# Tuning an antibody Fv against a cyanobacterial lysozyme inhibitor domain

The starting design is an antibody Fv that lies across a largely β-strand surface of its target, a C-type lysozyme inhibitor domain-containing protein from Cyanophyceae. Nothing here has been tested at the bench: the structures and all effects on binding are a model's predictions.

Target sequence: MKLLSKQSTVLLGLTTCVLAHLPLPASADSTASLLLSLKCQSDYTVNVWRRYASGELLYRATGPLGNLRLGNGTRENTGAAEVYKFKNDNYVYQVLGGRGDHRQQGTLEVFKNGRSLLSQACGQEG

Starting Fv: VH: EVQLQESGPSLVKPSQTLSLTCSVTGDDVGDLQWSWIRKFPGNKLEYMGYIDPLGKTYYHPSLKSRISITRDTSKNQYYLQLNSVTTEDTATYYCASHSLDVWGAGTTVTVSS VL: DIVLTQSPATLSVTPGDSVSLSCRASQSIPFKNHWYQQKSHESPRLLIKYASIKQSGIPSRFSGSGSGTDFTLSINSVETEDFGMYFCQQTAGRLSTFGGGTKLEIK

Predicted starting complex, target first:
């Protein structure tokens, strides 16, 4: 509650995230390819997409406190992992994913002013 | 400049409840994830559990029936409660940020008759 | 539970030697391996996150590598201040676990 209700006003106020405001049908993901889909602890679900036309990286998260939609992400390969970062003011939403055979494992980490606010182990549950 | 400080008894009798407090300065306890870790004699570390910003808790399976982690945002503190202790719970107990980049100094608890 | 096996248990070296410490996971943890140093009478200190990401203030002689199940902490040219315990950690499971540690000691 406190994390997203205080930060949801700031996060939802990110009006430059144009894709979050477009009405899309249930199958409208045809404009982007899914790069990473994680089910995280605390009932967070996180998807990272790449838009076909622009190559823009998109962050799409659903959690107990609502949905968050961000754009203009960056991607870095550390050898062991793919690291996706999405900035929103003084917050950074960092999604790490495994490479190759390990793509189904990941981590969501949220930083505020460079300090880890939330860190969730992510994967697939049966 | 987040700082953590453990406090509580250094001696607890078997079958009693171990209760520890972590006092946090430099951050709001309600905004971050906070952990308890213990180190047994012989240098074995055990991650005991954590509490997230939503107040949801996650515990080591072997401790799940006996452990409780809670917080008080008005005092900027979080707590460990471990019920029905035995001598095998003798350890140094640490509070730490969940990313384990900031640790308290540790408090040694002996469980003995 | 995901078990981390560190080897060797003890590593005796002379300052200036280069060493490698091993951490092997009982199942894949792709990149979710982390390394800590603990000197006598100190709290653990985070060195490396996510297999290879060195933390701020950590000397350049430390590096991490590996993925999947096999991970390595390397120290090029060990200094006297580096002696102590080293622990690996995994955060891939529902709850984190630590390895049993490697003691780095002077020969």

Residues are numbered sequentially along each chain, not by an antibody scheme.

Heavy-chain L32, Q33 and H98 line up along the target strand that runs through L117, L118 and S119. Heavy-chain D27 forms a salt bridge with target R115, and heavy-chain Y50 and Y58 meet target Q41. Light-chain CDR-L1 covers the area around target A80, L96, H102 and Q105, while light-chain K49 and Y50 engage target E109.

Each design below is compared with the parent sequence, meaning the best one so far.

## 1. Light-chain Y50Q

Light-chain Y50, in CDR-L2, rests against target L96 and T107 and hydrogen-bonds to target E109. Replacing it with glutamine is computed to be unfavorable, so the tyrosine stays.

The model cannot place this variant reliably, which leaves no new contacts to inspect. Glutamine can still donate a hydrogen bond, but it probably cannot replace the ring's broad nonpolar surface.

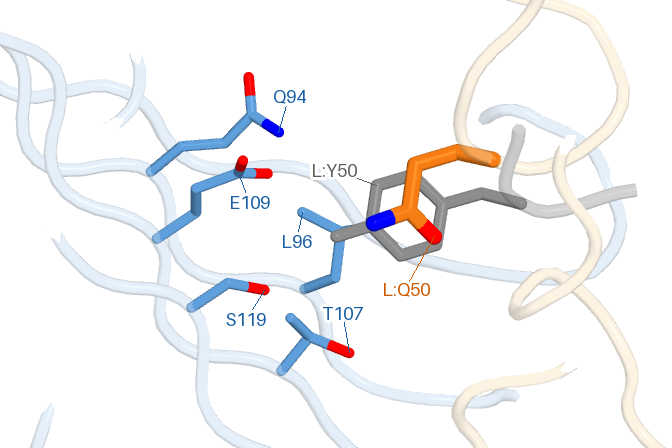
Light-chain Y50Q beside target L96, T107 and E109, with the old side chain in gray, the new one in orange and target residues in blue. The close-ups each come from a single predicted structure, whose polar contacts are dashed; only those that persist from model to model count as bonds in the text.

## 2. Light-chain Y50N

The same tyrosine, spanning target L96, T107 and E109, now becomes asparagine. This mutation is also computed to be unfavorable and is dropped.

Again the binding mode is uncertain. Both amides are shorter than tyrosine and lack its ring, suggesting that this site needs nonpolar coverage along with a polar group that reaches target E109.

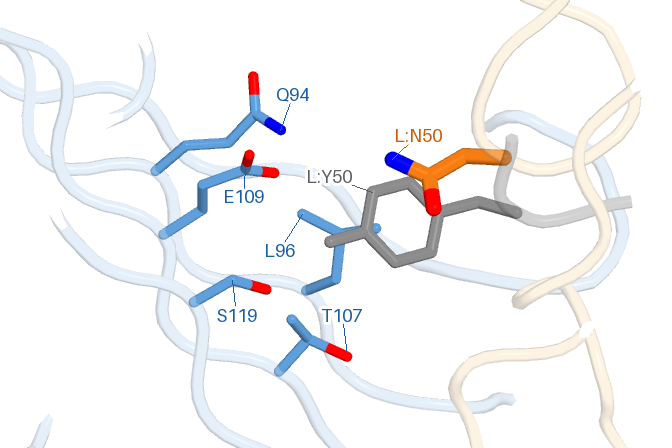
Light-chain Y50N with target L96, T107 and E109.

## 3. Heavy-chain K56Y

Heavy-chain K56, in CDR-H2, only grazes target S42. The computed effect of a tyrosine here is unfavorable, and the parent sequence is unchanged.

No dependable complex emerges, and so faint an original contact does not explain why. Losing the positive charge or the flexibility of lysine may matter.

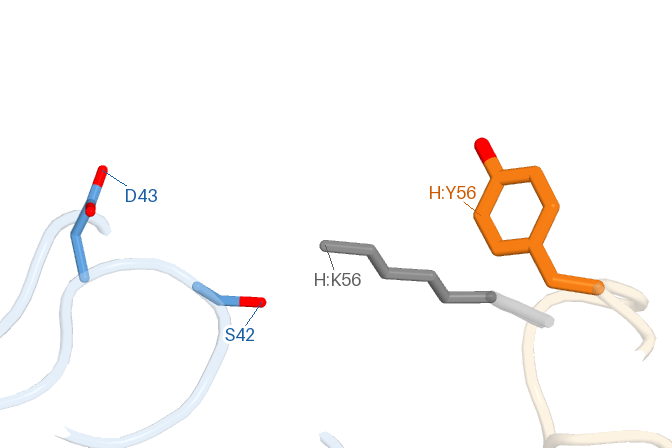
Heavy-chain K56Y near target S42 and D43.

## 4. Heavy-chain H98K

Heavy-chain H98, in CDR-H3, leans against target S119. Lysine in its place is computed to be favorable, and this design becomes the parent sequence.

Heavy-chain K98 hydrogen-bonds to the backbone of target S119. Its long, flexible side chain probably brings an amine to a carbonyl that the shorter histidine could not easily reach.

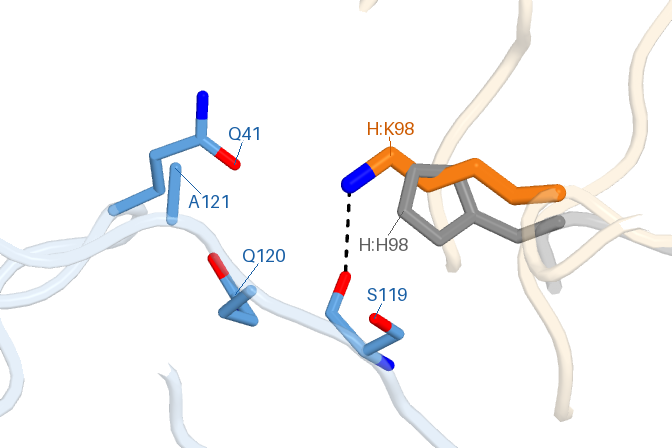
Heavy-chain H98K with target Q41, S119 and Q120.

## 5. Heavy-chain S99A

Next door, heavy-chain S99 makes glancing contact with target E109, S116 and S119. Mutating it to alanine is computed to be neutral, so serine is retained.

The alanine still brushes target E109 and S116, though no longer S119. The serine hydroxyl seems to contribute little in this background.

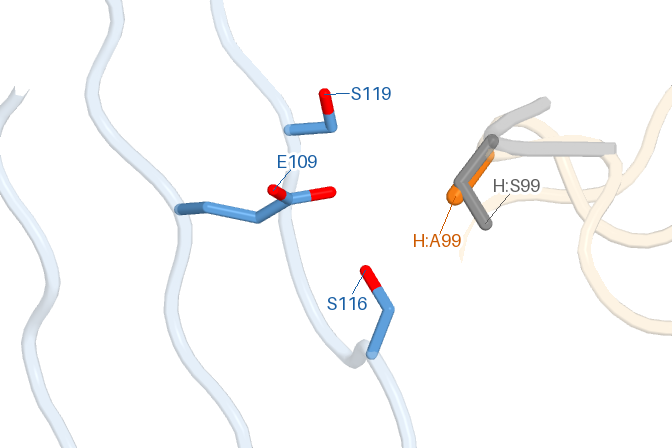
Heavy-chain S99A with target E109, S116 and S119.

## 6. Heavy-chain D101F

Heavy-chain D101, also in CDR-H3, just skims target S116. The change to phenylalanine is computed to be strongly unfavorable and is discarded.

The variant has no trustworthy docked structure, and the light contact alone does not account for the penalty. An aspartate near the base of CDR-H3 often helps shape the loop, so a bulky hydrophobic ring might distort it or crowd the interface.

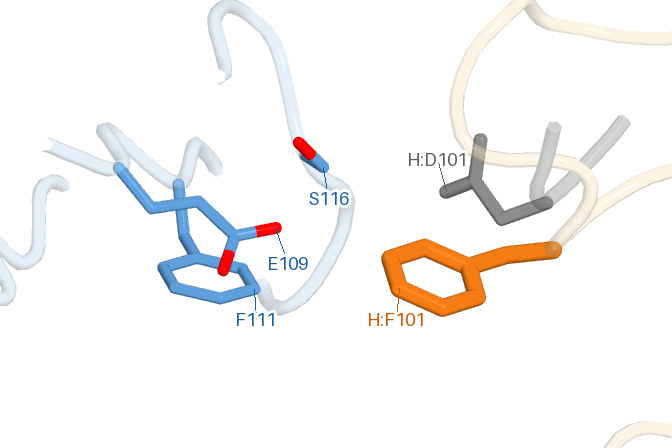
Heavy-chain D101F near target E109, F111 and S116.

## 7. Light-chain P30S

In the current parent sequence, light-chain P30 in CDR-L1 has only marginal contact with target Q105. Serine here is computed to be favorable and is carried forward.

Light-chain S30 settles against target H102 and Q105, and neighboring light-chain F31 gains contact with target T107. Proline restricts backbone angles, so removing it plausibly lets the loop fit more closely.

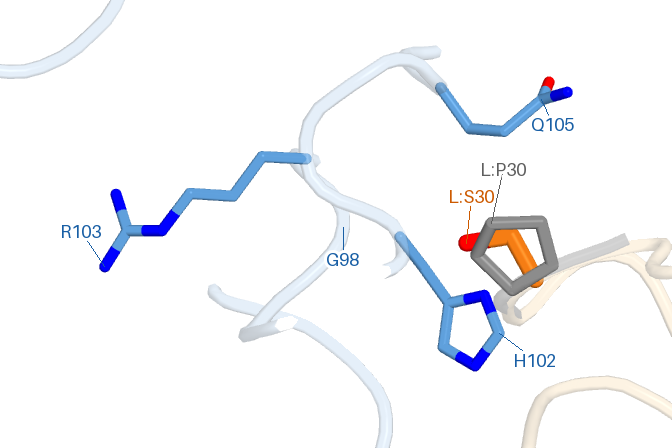
Light-chain P30S with target H102, R103 and Q105.

## 8. Heavy-chain L32I

Heavy-chain L32, in CDR-H1, sits against target L117. The swap to its isomer, isoleucine, is computed to be favorable, giving a new parent sequence.

Heavy-chain I32 keeps that hydrophobic contact, while adjacent heavy-chain Q33 gains a backbone-to-backbone hydrogen bond with target L117. β-branched residues favor an extended backbone, which may help this stretch pair with the target strand.

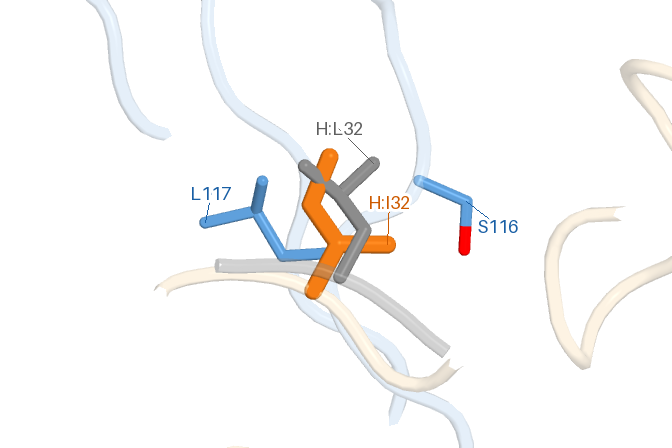
Heavy-chain L32I beside target S116 and L117.

## 9. Light-chain K32L

Light-chain K32, in CDR-L1, hydrogen-bonds to target Q105 and to the backbone of target G106. With leucine there, computed binding is about the same, and lysine stays.

Leucine makes only slight contact with target Q105 and T107. Elsewhere, heavy-chain D27 gains packing against target R115, and light-chain S67 loses it with target A80. The lysine's hydrogen bonds may be worth little overall, since water competes for the same groups.

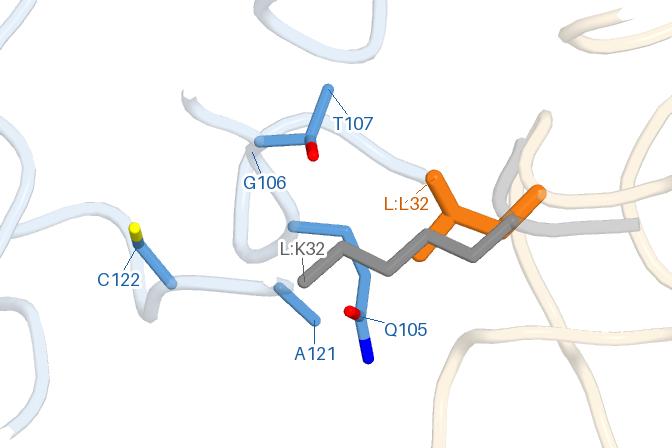
Light-chain K32L with target Q105, G106 and T107.

## 10. Heavy-chain K56R

Heavy-chain K56, which by now has no consistent contact with the target, becomes arginine. The mutation is computed to be neither favorable nor unfavorable and is not adopted.

Arginine lies against target S42 and hydrogen-bonds to it, and light-chain K32 gains packing with target G106, all without a net benefit. Since arginine is tolerated where tyrosine is not, this position may prefer a flexible, positively charged side chain.

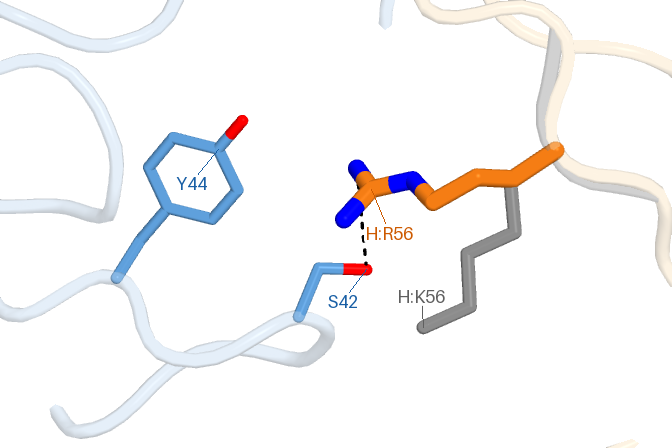
Heavy-chain K56R near target S42 and Y44, with the old binder overlaid on the new pose.

## 11. Heavy-chain L54F

Heavy-chain L54, in CDR-H2, lightly brushes target L65. Enlarging it to phenylalanine is computed to make no real difference, so the parent sequence keeps leucine.

The ring contacts both target L11 and L65. That is a reasonable hydrophobic match, but the site may be too peripheral for the added surface to count.

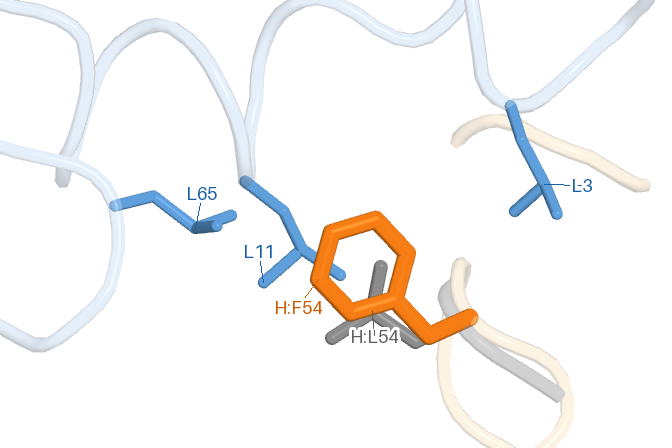
Heavy-chain L54F with target L3, L11 and L65, with the old binder overlaid on the new pose.

## 12. Light-chain F31L

Light-chain F31 nestles among target A80, A81, L96, G97, G98, Q105, G106 and T107. A leucine at this position is computed to be strongly unfavorable and goes no further.

The model no longer finds a convincing way to dock the Fv. Alanines and glycines leave a shallow surface with exposed backbone, which suits a flat ring. Leucine is hydrophobic too, but probably too small and too branched to cover it.

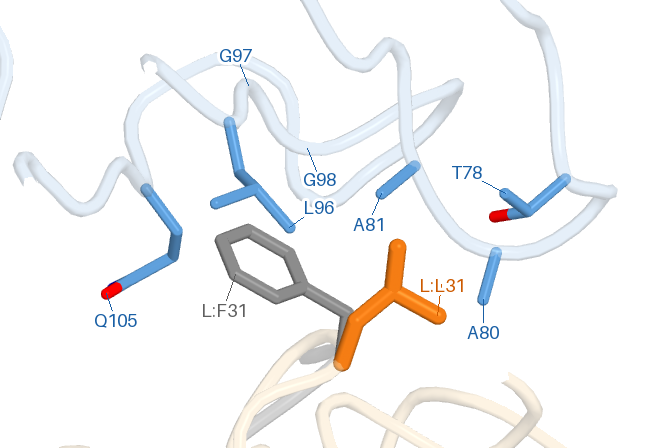
Light-chain F31L overlaid on the earlier design's pose, with target A80, A81, L96, G97 and G98.

## 13. Light-chain F31W

The same phenylalanine, on the patch around target A80, L96 and G106, now becomes tryptophan. This design is computed to be on a par with the parent sequence, which remains in place.

Tryptophan covers much the same surface, adding target H102 and giving up target G97. Heavy-chain D101 gains a hydrogen bond to the backbone of target S116, but light-chain S28 loses its bond to target H102, and light-chain S67 loses contact with target A80. Taken with the leucine result, this suggests that an aromatic face matters and extra size adds little.

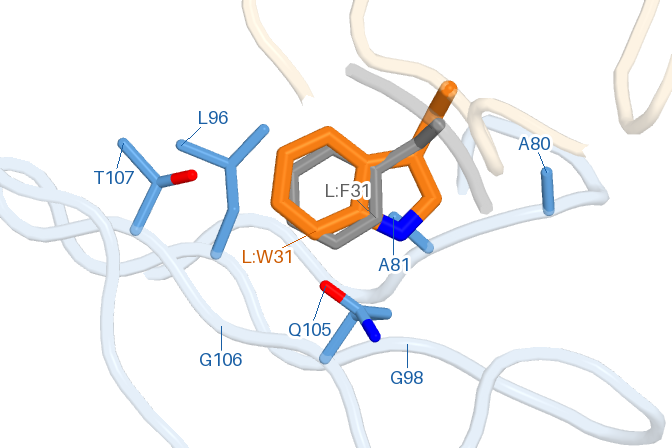
Light-chain F31W with target A80, A81, L96, Q105 and G106.

## 14. Heavy-chain Q33L

Heavy-chain Q33 pairs backbone to backbone with target L117, lies against target L118 and hydrogen-bonds to the backbone of target S119. Substituting leucine is computed to be highly unfavorable, so glutamine is kept.

The placement of this variant is unreliable. Leucine could in principle keep the backbone pairing and the contact with target L118, so the likely problem is the missing amide, which would leave the backbone of target S119 facing a nonpolar group.

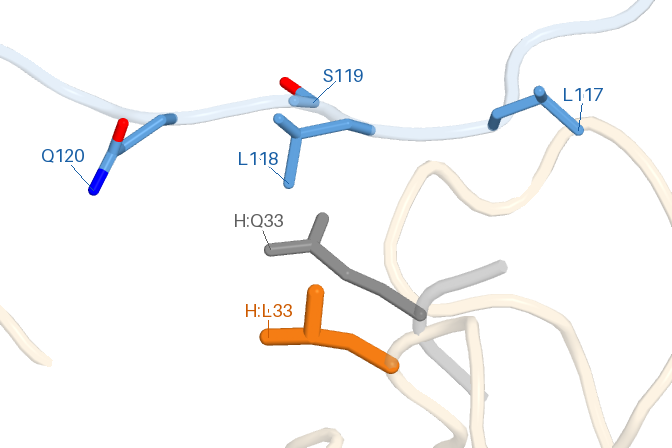
Heavy-chain Q33L along target L117, L118 and S119.

## 15. Heavy-chain P53L

Heavy-chain P53, in CDR-H2, makes no lasting contact with the target. Leucine here is computed to be favorable and joins the parent sequence.

Heavy-chain L53 reaches target M1 and L118, and heavy-chain D101 picks up a hydrogen bond to the backbone of target S116. The likely benefit is burial of hydrophobic surface that proline could not reach. The contact with target M1 deserves less trust, because chain ends are often mobile.

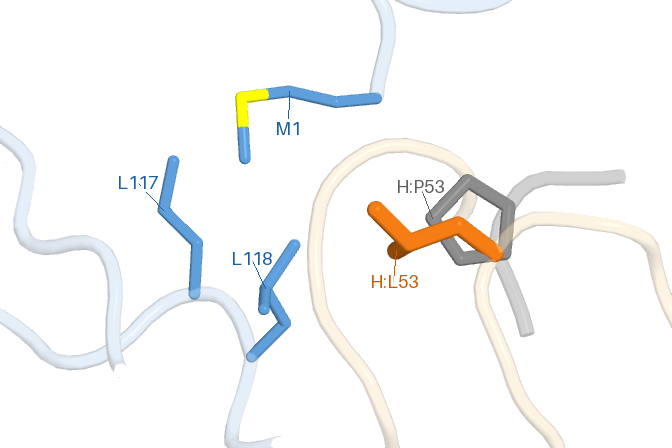
Heavy-chain P53L with target M1, L117 and L118.

## 16. Light-chain L95I

Light-chain L95, in CDR-L3, does not engage the target consistently. Changing it to isoleucine is computed to be neutral, and the mutation is left out.

Isoleucine does not reach the target either, so this conservative swap presumably leaves the interface undisturbed.

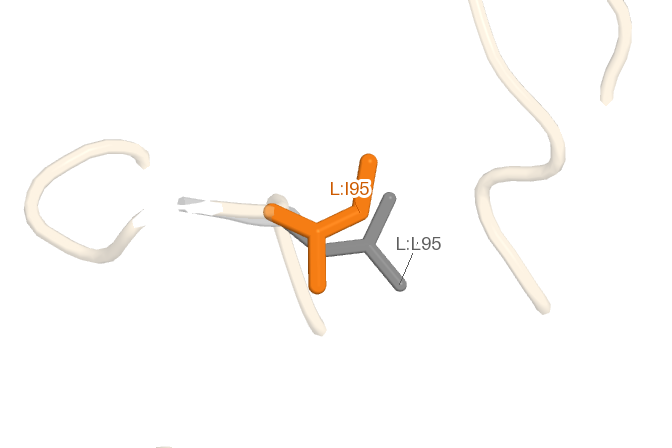
Light-chain L95I, with no target residue close enough to be drawn.

## 17. Light-chain K32M

Light-chain K32, still hydrogen-bonded to target Q105 and the backbone of target G106, becomes methionine. Computed binding is essentially unchanged, so lysine remains.

Methionine rests against the same target residues without the hydrogen bonds. As with leucine, the result suggests that neither the charge nor those bonds are essential here.

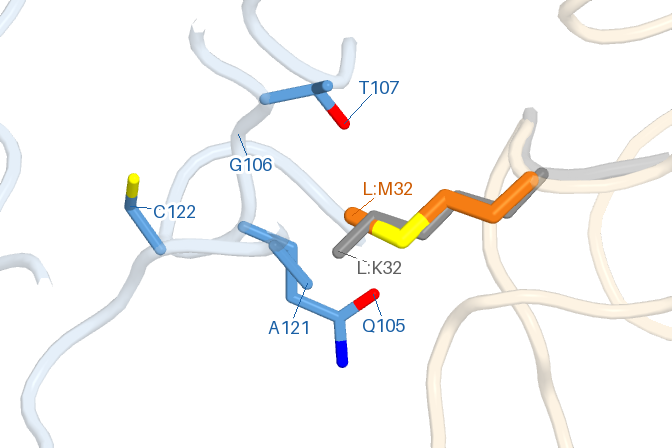
Light-chain K32M with target Q105, G106 and T107.

## The best design

The best design is design 15, which combines heavy-chain L32I, P53L and H98K with light-chain P30S. It is computed to be far more favorable than the start, and its interface is predicted with confidence.

Final Fv: VH: EVQLQESGPSLVKPSQTLSLTCSVTGDDVGDIQWSWIRKFPGNKLEYMGYIDLLGKTYYHPSLKSRISITRDTSKNQYYLQLNSVTTEDTATYYCASKSLDVWGAGTTVTVSS VL: DIVLTQSPATLSVTPGDSVSLSCRASQSISFKNHWYQQKSHESPRLLIKYASIKQSGIPSRFSGSGSGTDFTLSINSVETEDFGMYFCQQTAGRLSTFGGGTKLEIK

Some unmutated residues have changed contacts. Heavy-chain D27 now forms its salt bridge with target K112, heavy-chain V2 and V102 flank target R115, and heavy-chain Y50 and Y58 no longer feature at target Q41.

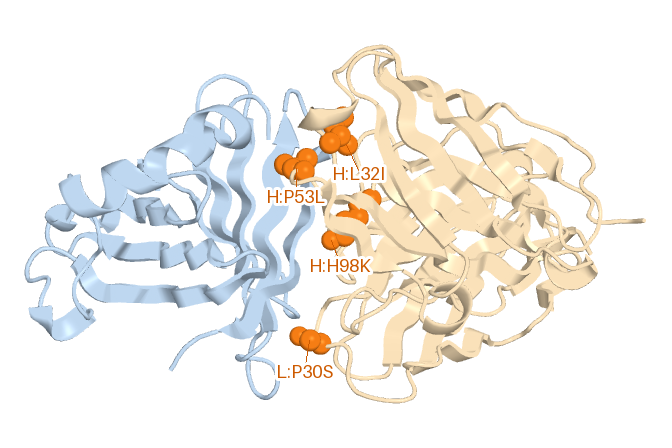
The final complex, with the target in pale blue, the binder in pale orange and side chains that differ from the start as orange spheres.

## What this target wants from a binder

The predictions favor aromatic rings at two light-chain positions. Position 31 needs phenylalanine or tryptophan over the flat patch around target A80, L96 and G106, and it does better beside serine than proline at light-chain position 30. Light-chain position 50 favors tyrosine, which covers target L96 and T107 while bonding to target E109.

Along target L117 to S119, the predictions favor hydrophobic packing combined with hydrogen bonds to the backbone. On the heavy chain, that means isoleucine at 32 against target L117, leucine at 53 against target L118, and glutamine at 33 and lysine at 98 bonding to target S119.

The mutations to avoid, by these predictions, are leucine at light-chain 31 or heavy-chain 33, amides at light-chain 50, phenylalanine at heavy-chain 101 and tyrosine at heavy-chain 56. Light-chain 32 and 95 and heavy-chain 54 and 99 tolerate the changes tried without improving, and extra contacts at the edge of the site do not by themselves raise predicted binding.